Designing an antibody against Rhizobium pyruvate carboxylase

An aspartate projects from a loop of the target, pyruvate carboxylase from Rhizobium, and meets an arginine from each chain of our antibody Fv. Since the structures and outcomes that follow are computed predictions, binding measured in the laboratory could turn out differently.

The target sequence, possibly a single domain of the enzyme: MPGAISRVFVSPGQAINADDVLVSTEAMKVETAIHAEENGTIAEVLVKAGDQIDAKDLLVTIAAGSA

The starting antibody: VH: EVQLVESGGGVVQPGRSLRLSCAASEFTFSDYSMHWVRQAPGKGLEWVALIRDDGDRKYYADSVKGRFTISRDNSKNTLYLQMNSLRAEDTAVYYCARHHEDESSGFEGMDVWGQGTTVTVSS VL: EIVMTQSPAFMSATPGDKVNISCKASQDVFSFLNWYQQKPGEAAIFIIQEASRLLPGISPRFSGSGYGTDFTLTINNIESEDAAYYFCLQGLRSLRTFGGGTKVEIK

Folding the sequences together gives this model.
């Protein structure tokens, strides 16, 4: 089991840069920060604290056509 | 003990270039992301750049973006900072620092710092 | 850019004092706030992670508190060896930013 969402640090409409922290996950008592891979504006946040996730699950969406 | 040793500092004129090196020892360099941090004389600390352990993901402070390039050679356990178009404002002691994500929290820190190398940009 | 504001910029303390150093963020940084100690002429030392987590080997006289935008580093029973600059750092955003620092002197 890859882990659970511990905290969410972003909201829809928020501008982000690559390497910004998006969420944290917890597995086996280790909390790990998950970083943005690209610049953009958050369109949707697809997870909340307590959600179980797999390694490839989509966590947020980025608004199309904006920088 | 884990060590980082910076070199390559010196006195240069504005508009010139320098390349800094940071030699790492006594840890698996290729497993760690690395930072450059600088401190102007009598001033506070300023984060400059980060390179992730893959050597590809690179991030820069706005003040140096477009002029400085961070890079690494994992086979030589060495971190680099190429500094082009130097300005008087770039005068500082430059530290390399090892990126640490604590095992229990997974959040970042800069747990090992070098002693620094001094860059002076003056006309 | 998240601006980190430290206060005071300078303080003088007597051995045995309890000292508080403030760090305020211009935006919510949650718990992504680290503290560093830098003695004159030396590299910085990592002392507090994630607002309140004391690093191994750091005296338990140091503690940190806060969440969001207001953070405090506390030094209990201050000793002469604690004379240093203290810096906060936010690590939430890719553009990492330090506070301006607090110089602590011991009389």
């Amino acid at each position: 089991m890859p882990g659970a969402i511990s905290r969410v640090f972003v909201s829809p409409g928020q501008a982000i840069n690559a390497d910004d922290v998006l969420v944290s996950t917890e597995a086996m008592k280790v909390e790990t920060a998950i970083h943005a891979e690209e610049n953009g504006t958050i369109a949707e946040v697809l997870v909340k604290a307590g959600d179980q996730i797999d390694a490839k699950d989509l966590l947020v969406t980025i608004a199309a056509g904006s920088a | 003990e884990v060590q980082l040793v910076e070199s390559g500092g010196g006195v240069v004129q504005p508009g010139r270039s320098l390349r800094l090196s940071c030699a790492a020892s006594e840890f698996t360099f290729s497993d760690y992301s690395m930072h450059w941090v600088r401190q102007a004389p009598g001033k506070g600390l300023e984060w400059v750049a980060l390179i992730r352990d893959d050597g590809d993901r690179k991030y820069y402070a706005d003040s140096v973006k477009g002029r400085f390039t961070i890079s690494r050679d994992n086979s030589k356990n060495t971190l680099y900072l190429q500094m082009n178009s130097l300005r008087a404002e770039d005068t500082a002691v430059y530290y390399c620092a090892r990126h640490h994500e604590d095992e229990s929290s997974g959040f970042e820190g800069m747990d090992v710092w070098g002693q620094g190398t001094t860059v002076t940009v003056s006309s | 850019e998240i601006v980190m504001t430290q206060s005071p910029a300078f303080m003088s303390a007597t051995p045995g004092d309890k000292v508080n150093i403030s760090c305020k963020a211009s935006q919510d940084v949650f718990s992504f706030l680290n503290w560093y100690q830098q003695k004159p002429g030396e590299a910085a030392i990592f002392i507090i992670q994630e607002a309140s987590r004391l690093l191994p080997g750091i005296s338990p006289r140091f503690s940190g508190s806060g969440y969001g935008t207001d953070f405090t580093l506390t030094i209990n029973n201050i000793e002469s060896e604690d004379a240093a600059y203290y810096f906060c750092l936010q690590g939430l955003r890719s553009l990492r930013t330090f506070g301006g620092g607090t110089k602590v002197e011991i009389k």

HC and LC mark heavy-chain and light-chain residues, numbered sequentially along each chain. That aspartate is target Asp19, and its partners are HC Arg52 and LC Arg96. Nearby, target Phe9 and Val21 offer a hydrophobic patch to the light chain, while target Arg7 and Glu31 present opposite charges. Each trial is compared with the template, the best design so far, which at first is the starting antibody.

Problem. LC Leu92 rests against target Phe9 and Val21 and shares a backbone hydrogen bond with Val21. LC Ser94 lies along target Ala18, Asp19 and Asp20, hydrogen bonding to that loop. What does LC Leu92Trp/Ser94Arg do?

Solution. The variant is expected to be a much weaker binder, and it cannot be placed reliably on the target. Both side chains grow where the backbones approach closely, so crowding is plausible, though either could be responsible.

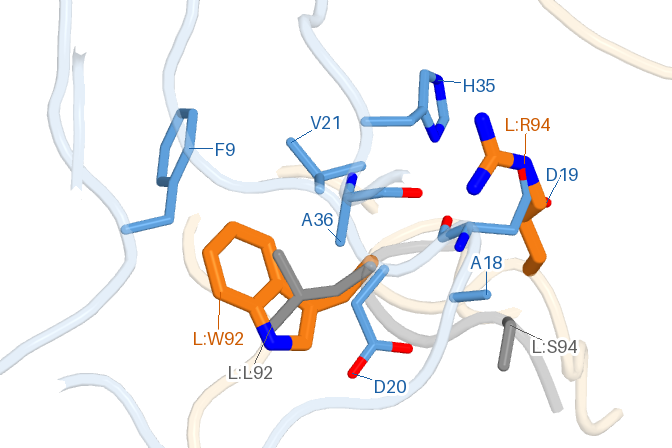
LC Leu92Trp/Ser94Arg, overlaid on the template's pose near target Phe9, Asp19 and Val21, with old side chains gray, new ones orange and target residues blue. Only one of the repeated predictions is pictured each time, with dashes for its possible hydrogen bonds; the text follows the consensus of the predictions, so the two can differ.

Problem. LC Arg93 forms a salt bridge with target Asp20 and a hydrogen bond to the backbone of target Ala15. Its neighbor LC Ser94 holds the same loop. How does LC Arg93Ala/Ser94His fare?

Solution. The pair is predicted to be severely damaging, and no dependable binding arrangement emerges. Alanine cannot supply arginine's charge, and histidine may be too bulky for the serine's place.

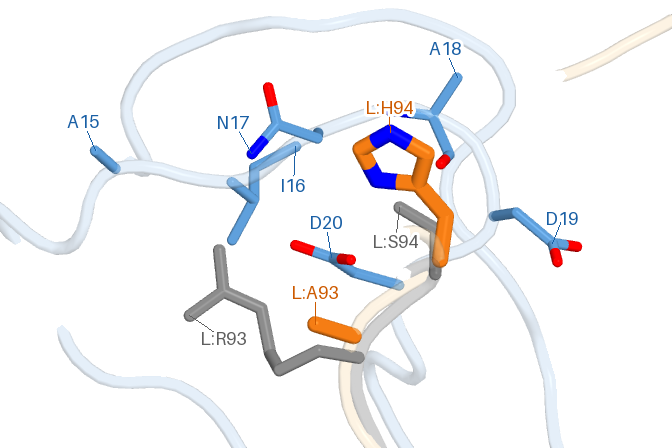
LC Arg93Ala/Ser94His beside target Ala15 through Asp20.

Problem. LC Arg96 makes a salt bridge with target Asp19. What follows from LC Arg96Lys, which keeps the positive charge?

Solution. A far weaker binder is expected, with its position on the target uncertain. Charge alone seems insufficient. Arginine's flat guanidinium group reaches farther and can engage both oxygens of a carboxylate, a geometry that lysine matches poorly.

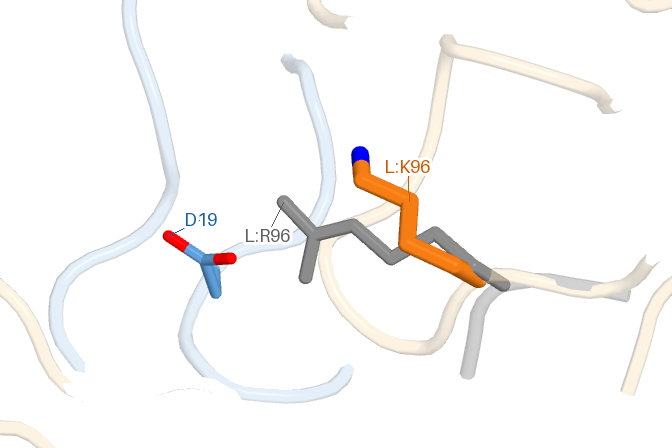
LC Arg96Lys, overlaid on the template's pose, with target Asp19.

Problem. HC Phe107 leans on target Glu31, and LC Arg93 pairs with target Asp20. What happens with HC Phe107Leu/LC Arg93Tyr?

Solution. These replacements are predicted to be highly damaging, leaving no trustworthy model of the complex. Losing the positive charge beside an acidic loop is a reasonable suspect, but the leucine may contribute too.

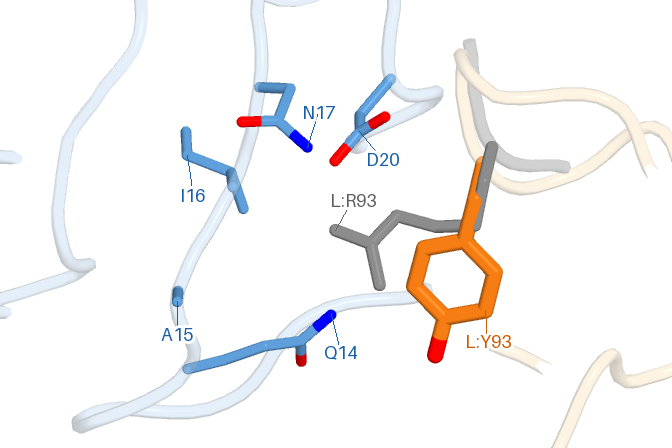
LC Arg93Tyr near target Gln14, Ala15 and Asp20.

Problem. HC Ser104 only grazes target Lys29, Val30 and Glu31. What should we expect of HC Ser104Glu?

Solution. This design is expected to be a weaker binder. The glutamate brushes Lys29 and Glu31 without forming a salt bridge. It may bring acid near acid for no return in this setting, though such light contacts explain little.

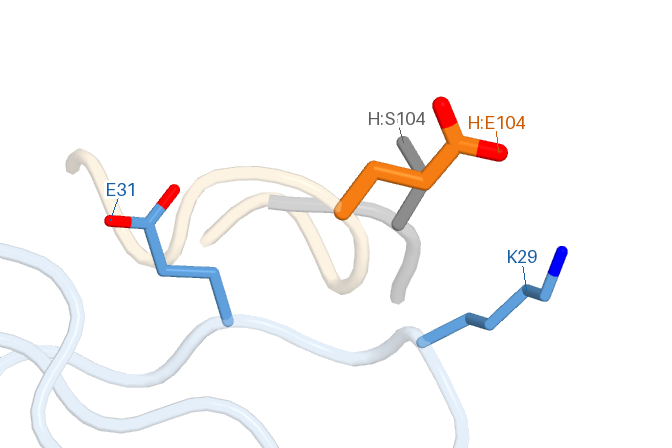
HC Ser104Glu with target Lys29 and Glu31.

Problem. LC Ser31 hydrogen bonds to target Arg7. How does LC Ser31Asp compare?

Solution. It is predicted to be tolerated, with no clear gain, and the template stays. The aspartate forms a salt bridge with Arg7, but LC Glu50 loses its own bridge to that arginine, and HC Phe107 comes away from target Glu31. The gain and losses may simply cancel.

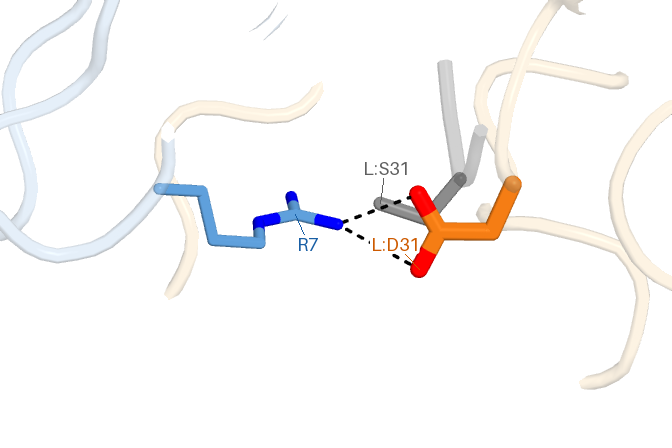
LC Ser31Asp with target Arg7.

Problem. The ring of HC Tyr59 covers target Ala18 and Asp19. What is the effect of HC Tyr59Val?

Solution. The replacement is predicted to be damaging. Valine still touches Asp19 but misses Ala18, and the salt bridge between LC Arg93 and target Asp20 disappears. HC Glu108 gains a hydrogen bond to target His35, which apparently cannot make up for the looser hold on the loop.

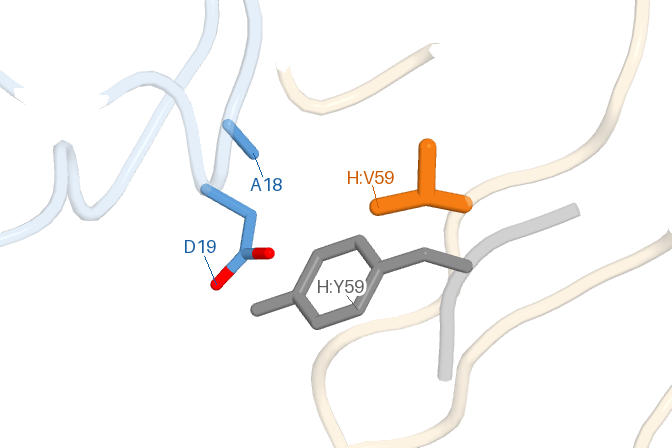
HC Tyr59Val with target Ala18 and Asp19.

Problem. LC Ser31 hydrogen bonds to target Arg7, while LC Leu92 sits on target Phe9 and Val21. Where does LC Ser31Trp/Leu92Arg lead?

Solution. We expect a much weaker binder, for which no convincing placement is found. A charged group on the hydrophobic patch and a bulky ring in place of a small polar partner for Arg7 could each be costly.

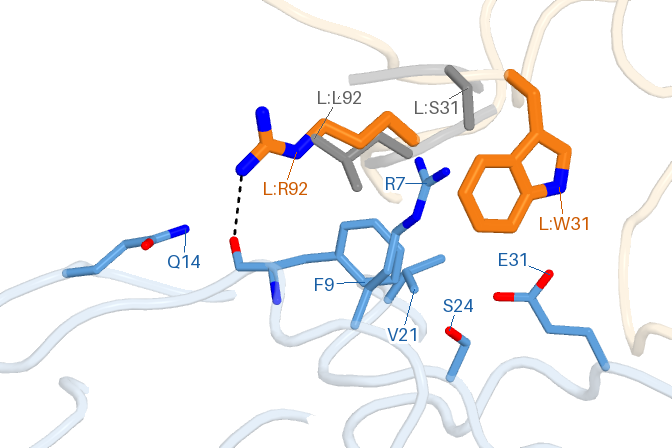
LC Ser31Trp/Leu92Arg near target Arg7, Phe9 and Val21.

Problem. Return to LC Arg96 and its salt bridge with target Asp19. What does LC Arg96Ile do?

Solution. Isoleucine is predicted to be very damaging, and the modelled complex becomes unreliable. It offers the carboxylate neither a charge nor a hydrogen bond. Together with the lysine result, this suggests a need for arginine in particular.

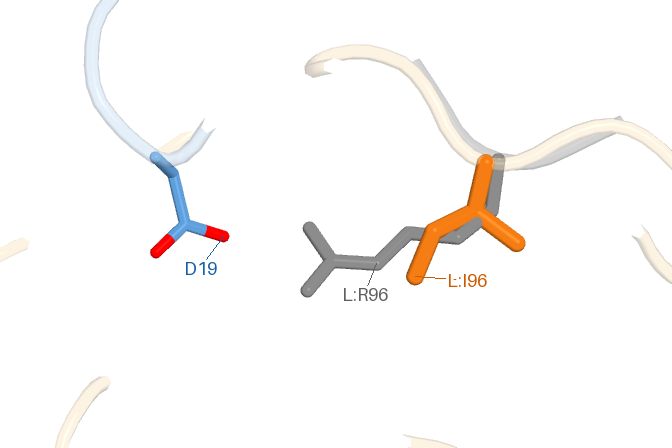
LC Arg96Ile, overlaid on the template's pose, with target Asp19.

Problem. HC Arg52 also forms a salt bridge with target Asp19, and HC Gly106 bonds backbone to backbone with target Glu31. How does HC Arg52Ala/Gly106Ala fare?

Solution. The result is expected to be a weaker binder. HC Ala52 has no lasting contact, while HC Ala106 trades the backbone bond for packing against target Glu31 and Ala33. HC Phe107 leaves Glu31, and HC Glu108 gains a hydrogen bond to target His35. The lost polar contacts probably outweigh these gains, but the cost cannot be divided between the replacements.

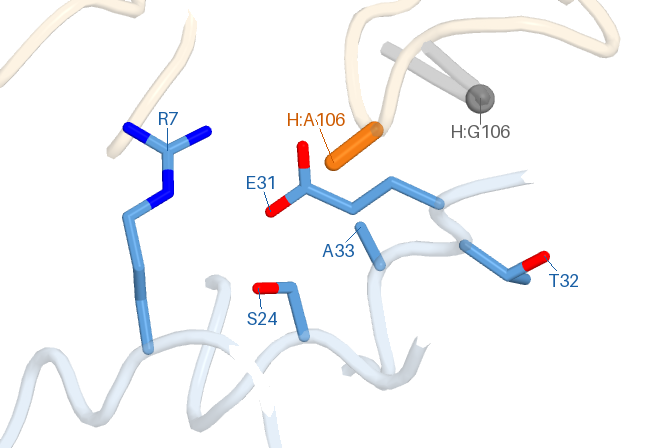
HC Gly106Ala near target Glu31, Thr32 and Ala33.

Problem. LC Phe32 lies against target Phe9 and Val21. What comes of LC Phe32Val?

Solution. The replacement is predicted to be advantageous, and this design becomes the template. Valine itself hardly reaches Phe9, but HC Phe107 now settles against that ring, and HC Gly106 gains a backbone hydrogen bond with target Ala33. The smaller side chain may make room for the heavy-chain loop to fit more closely.

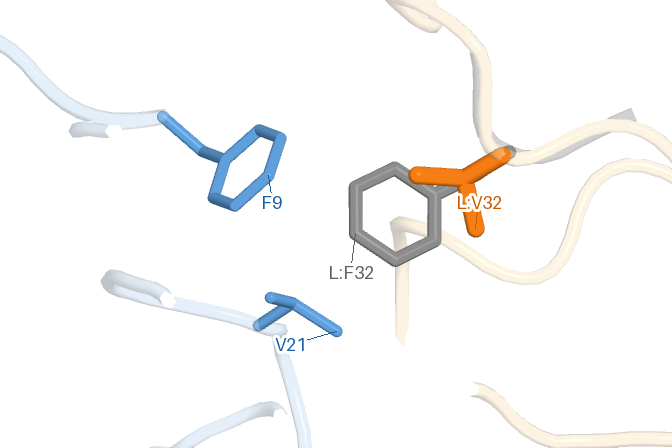
LC Phe32Val with target Phe9 and Val21.

Problem. In the template carrying LC Val32, HC Ser104 just skims target Val30. What does HC Ser104Glu do here?

Solution. This time it is predicted to be tolerated, with no real change, and it is not kept. The glutamate again makes only glancing contact with target Lys29 and Glu31. Its effect seems to depend on the surrounding design, in a way these contacts do not explain.

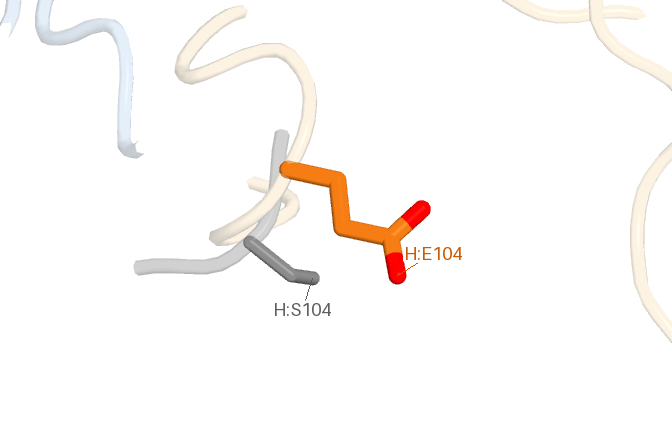
HC Ser104Glu, with no target residue near enough to be drawn.

Problem. HC Ser105 lightly touches target Glu31, and LC Ser31 hydrogen bonds to target Arg7. What about HC Ser105Thr/LC Ser31Asp?

Solution. A weaker binder is expected. The aspartate makes its salt bridge with Arg7 and LC Ser94 adds a hydrogen bond to target Asp20, but HC Gly106 loses its backbone bond to target Ala33. Threonine remains at the fringe of Glu31, and its branched side chain may disturb the loop, although it is not tested alone.

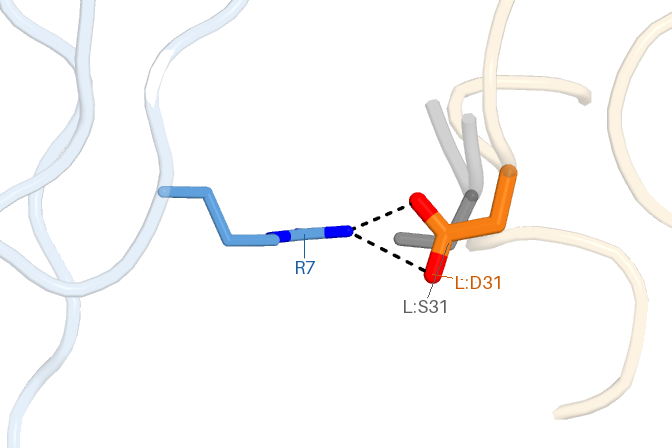
LC Ser31Asp with target Arg7.

Problem. HC Phe107 now nestles among target Arg7, Phe9, Glu31 and Ala33, and LC Ser31 still hydrogen bonds to Arg7. How does HC Phe107Gln/LC Ser31Asp compare?

Solution. This variant is expected to be a stronger binder, and both replacements join LC Val32 in the template. The aspartate bridges to Arg7, which the glutamine only brushes. HC Gly106 gives up its bond to Ala33, but HC Glu103 gains a backbone bond with Glu31, and LC Ser94 adds a hydrogen bond to target Asp20. The like charges of LC Glu50 and target Glu31 also move apart. Removing the ring may let the loop rearrange favorably, but neither replacement can claim sole credit.

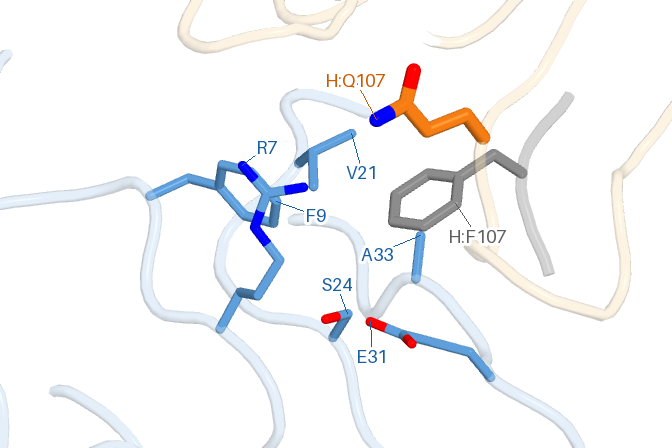
HC Phe107Gln near target Arg7, Phe9, Glu31 and Ala33.

Problem. In this template HC Glu108 hydrogen bonds to target His35, and LC Ser94 contacts target Ala18, Asp19 and Asp20. What does HC Glu108His/LC Ser94Thr bring?

Solution. The combination is predicted to be strongly damaging. Threonine bonds more extensively to the loop's backbone, and LC Leu95 reaches target Asn17, yet the histidine finds no stable partner. HC Glu103 lets go of target Val30 and Glu31, and LC Leu92 loses its backbone bond to target Val21. The local gain seems to come with a poorer fit across the site.

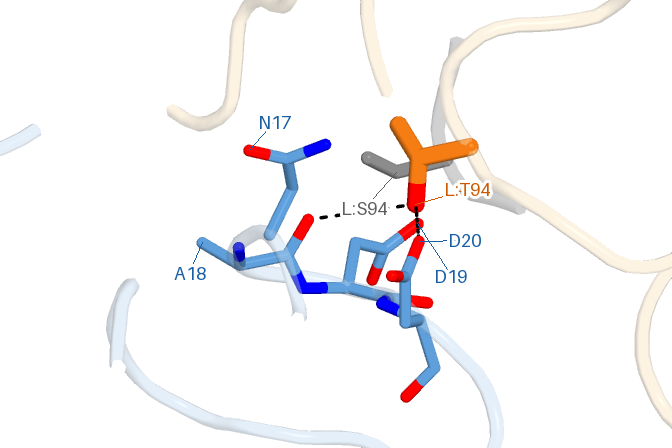
LC Ser94Thr beside target Asn17 through Asp20.

Problem. LC Asp31 forms a salt bridge with target Arg7, and LC Ser94 hydrogen bonds to the loop around target Asp19. What follows from LC Asp31Glu/Ser94Arg?

Solution. The design is expected to be a far weaker binder, with no reliable placement. Glutamate keeps the charge but changes its reach. Since every variant that enlarges LC Ser94 has fared badly, crowding there is a likely factor, though a second replacement has always been present.

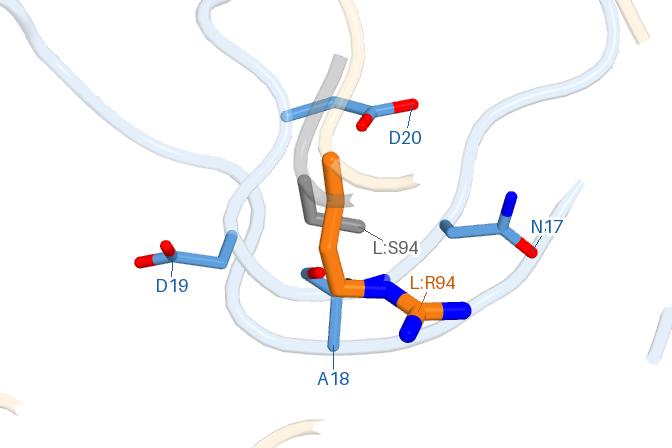
LC Ser94Arg beside target Asn17 through Asp20.

Problem. LC Glu50 now makes only slight contact with target Arg7, as LC Gly91 does with target Val21. What is the effect of LC Glu50Asp/Gly91Asp?

Solution. These replacements are predicted to be severely damaging, and how the variant would sit is unclear. An aspartate in the glycine's place may force a charge into a tight space beside hydrophobic Val21, while the shorter acid at LC position 50 may fall short of Arg7.

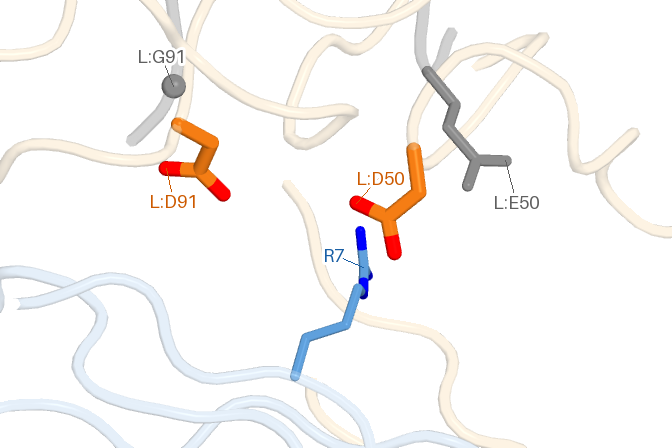
LC Glu50Asp/Gly91Asp with target Arg7.

Problem. HC Ser104 now grazes target Glu31, and LC Leu95 has no persistent contact with the target. How does HC Ser104Glu/LC Leu95Pro fare?

Solution. The pair is predicted to be advantageous and enters the template. Neither new side chain makes substantial contact, but the light-chain loop shifts its grip. LC Arg93 gains hydrogen bonds to the backbone of target Phe9 and Val21. LC Ser94 gains a backbone bond to target Asn17, while losing its contacts with Ala18 and Asp19 and its recently added bond to Asp20. Proline may steady the loop in this shape. The glutamate never helped alone, which points toward the proline without proving its role.

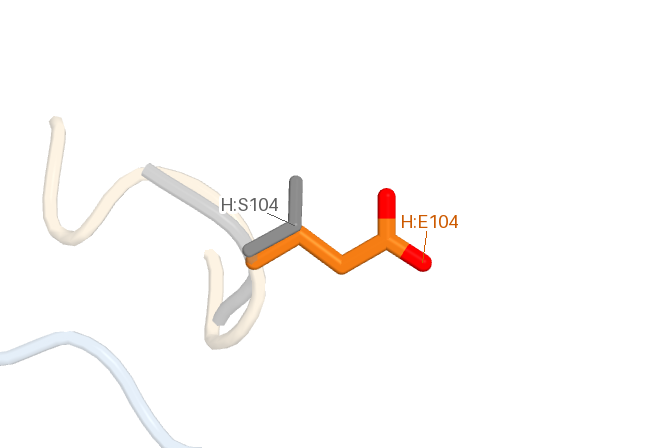
HC Ser104Glu, with no target residue close enough to be shown.

This design is the best overall, carrying HC Ser104Glu/Phe107Gln and LC Ser31Asp/Phe32Val/Leu95Pro. It is expected to be a much stronger binder than the starting antibody, and its interface is modelled with confidence.

The final sequence: VH: EVQLVESGGGVVQPGRSLRLSCAASEFTFSDYSMHWVRQAPGKGLEWVALIRDDGDRKYYADSVKGRFTISRDNSKNTLYLQMNSLRAEDTAVYYCARHHEDEESGQEGMDVWGQGTTVTVSS VL: EIVMTQSPAFMSATPGDKVNISCKASQDVFDVLNWYQQKPGEAAIFIIQEASRLLPGISPRFSGSGYGTDFTLTINNIESEDAAYYFCLQGLRSPRTFGGGTKVEIK

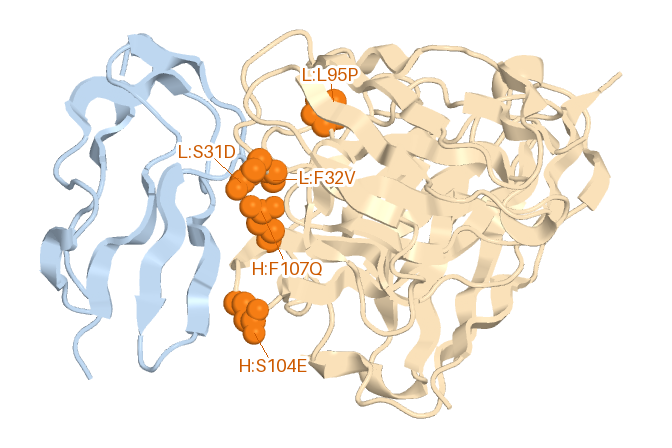
The whole final complex, with the target pale blue, the binder pale orange and the side chains that differ from the start shown as orange spheres.

What, then, does this target want? The predictions favor surrounding target Asp19 with arginines at HC 52 and especially LC 96, and covering Ala18 and Asp19 with the ring of HC Tyr59. They favor hydrophobic side chains, LC Phe30 and LC Leu92, on the patch formed by target Phe9 and Val21, and acids, LC Asp31 and LC Glu50, facing target Arg7. Backbone hydrogen bonds complete the fit: HC Glu103 with target Glu31, and LC Leu92, Arg93 and Ser94 with the stretch from target Asn17 to Val21.

The predictions also favor giving the loops room and shape, with a small hydrophobic residue at LC 32 and, less certainly, glutamine at HC 107 and proline at LC 95. They weigh against replacing LC Arg96, even with lysine, and against shrinking HC Tyr59. On the evidence of paired replacements, they also discourage removing LC Arg93, enlarging LC Ser94, and putting bulk or charge at LC 91 or 92, where the antibody comes close to the target's hydrophobic patch.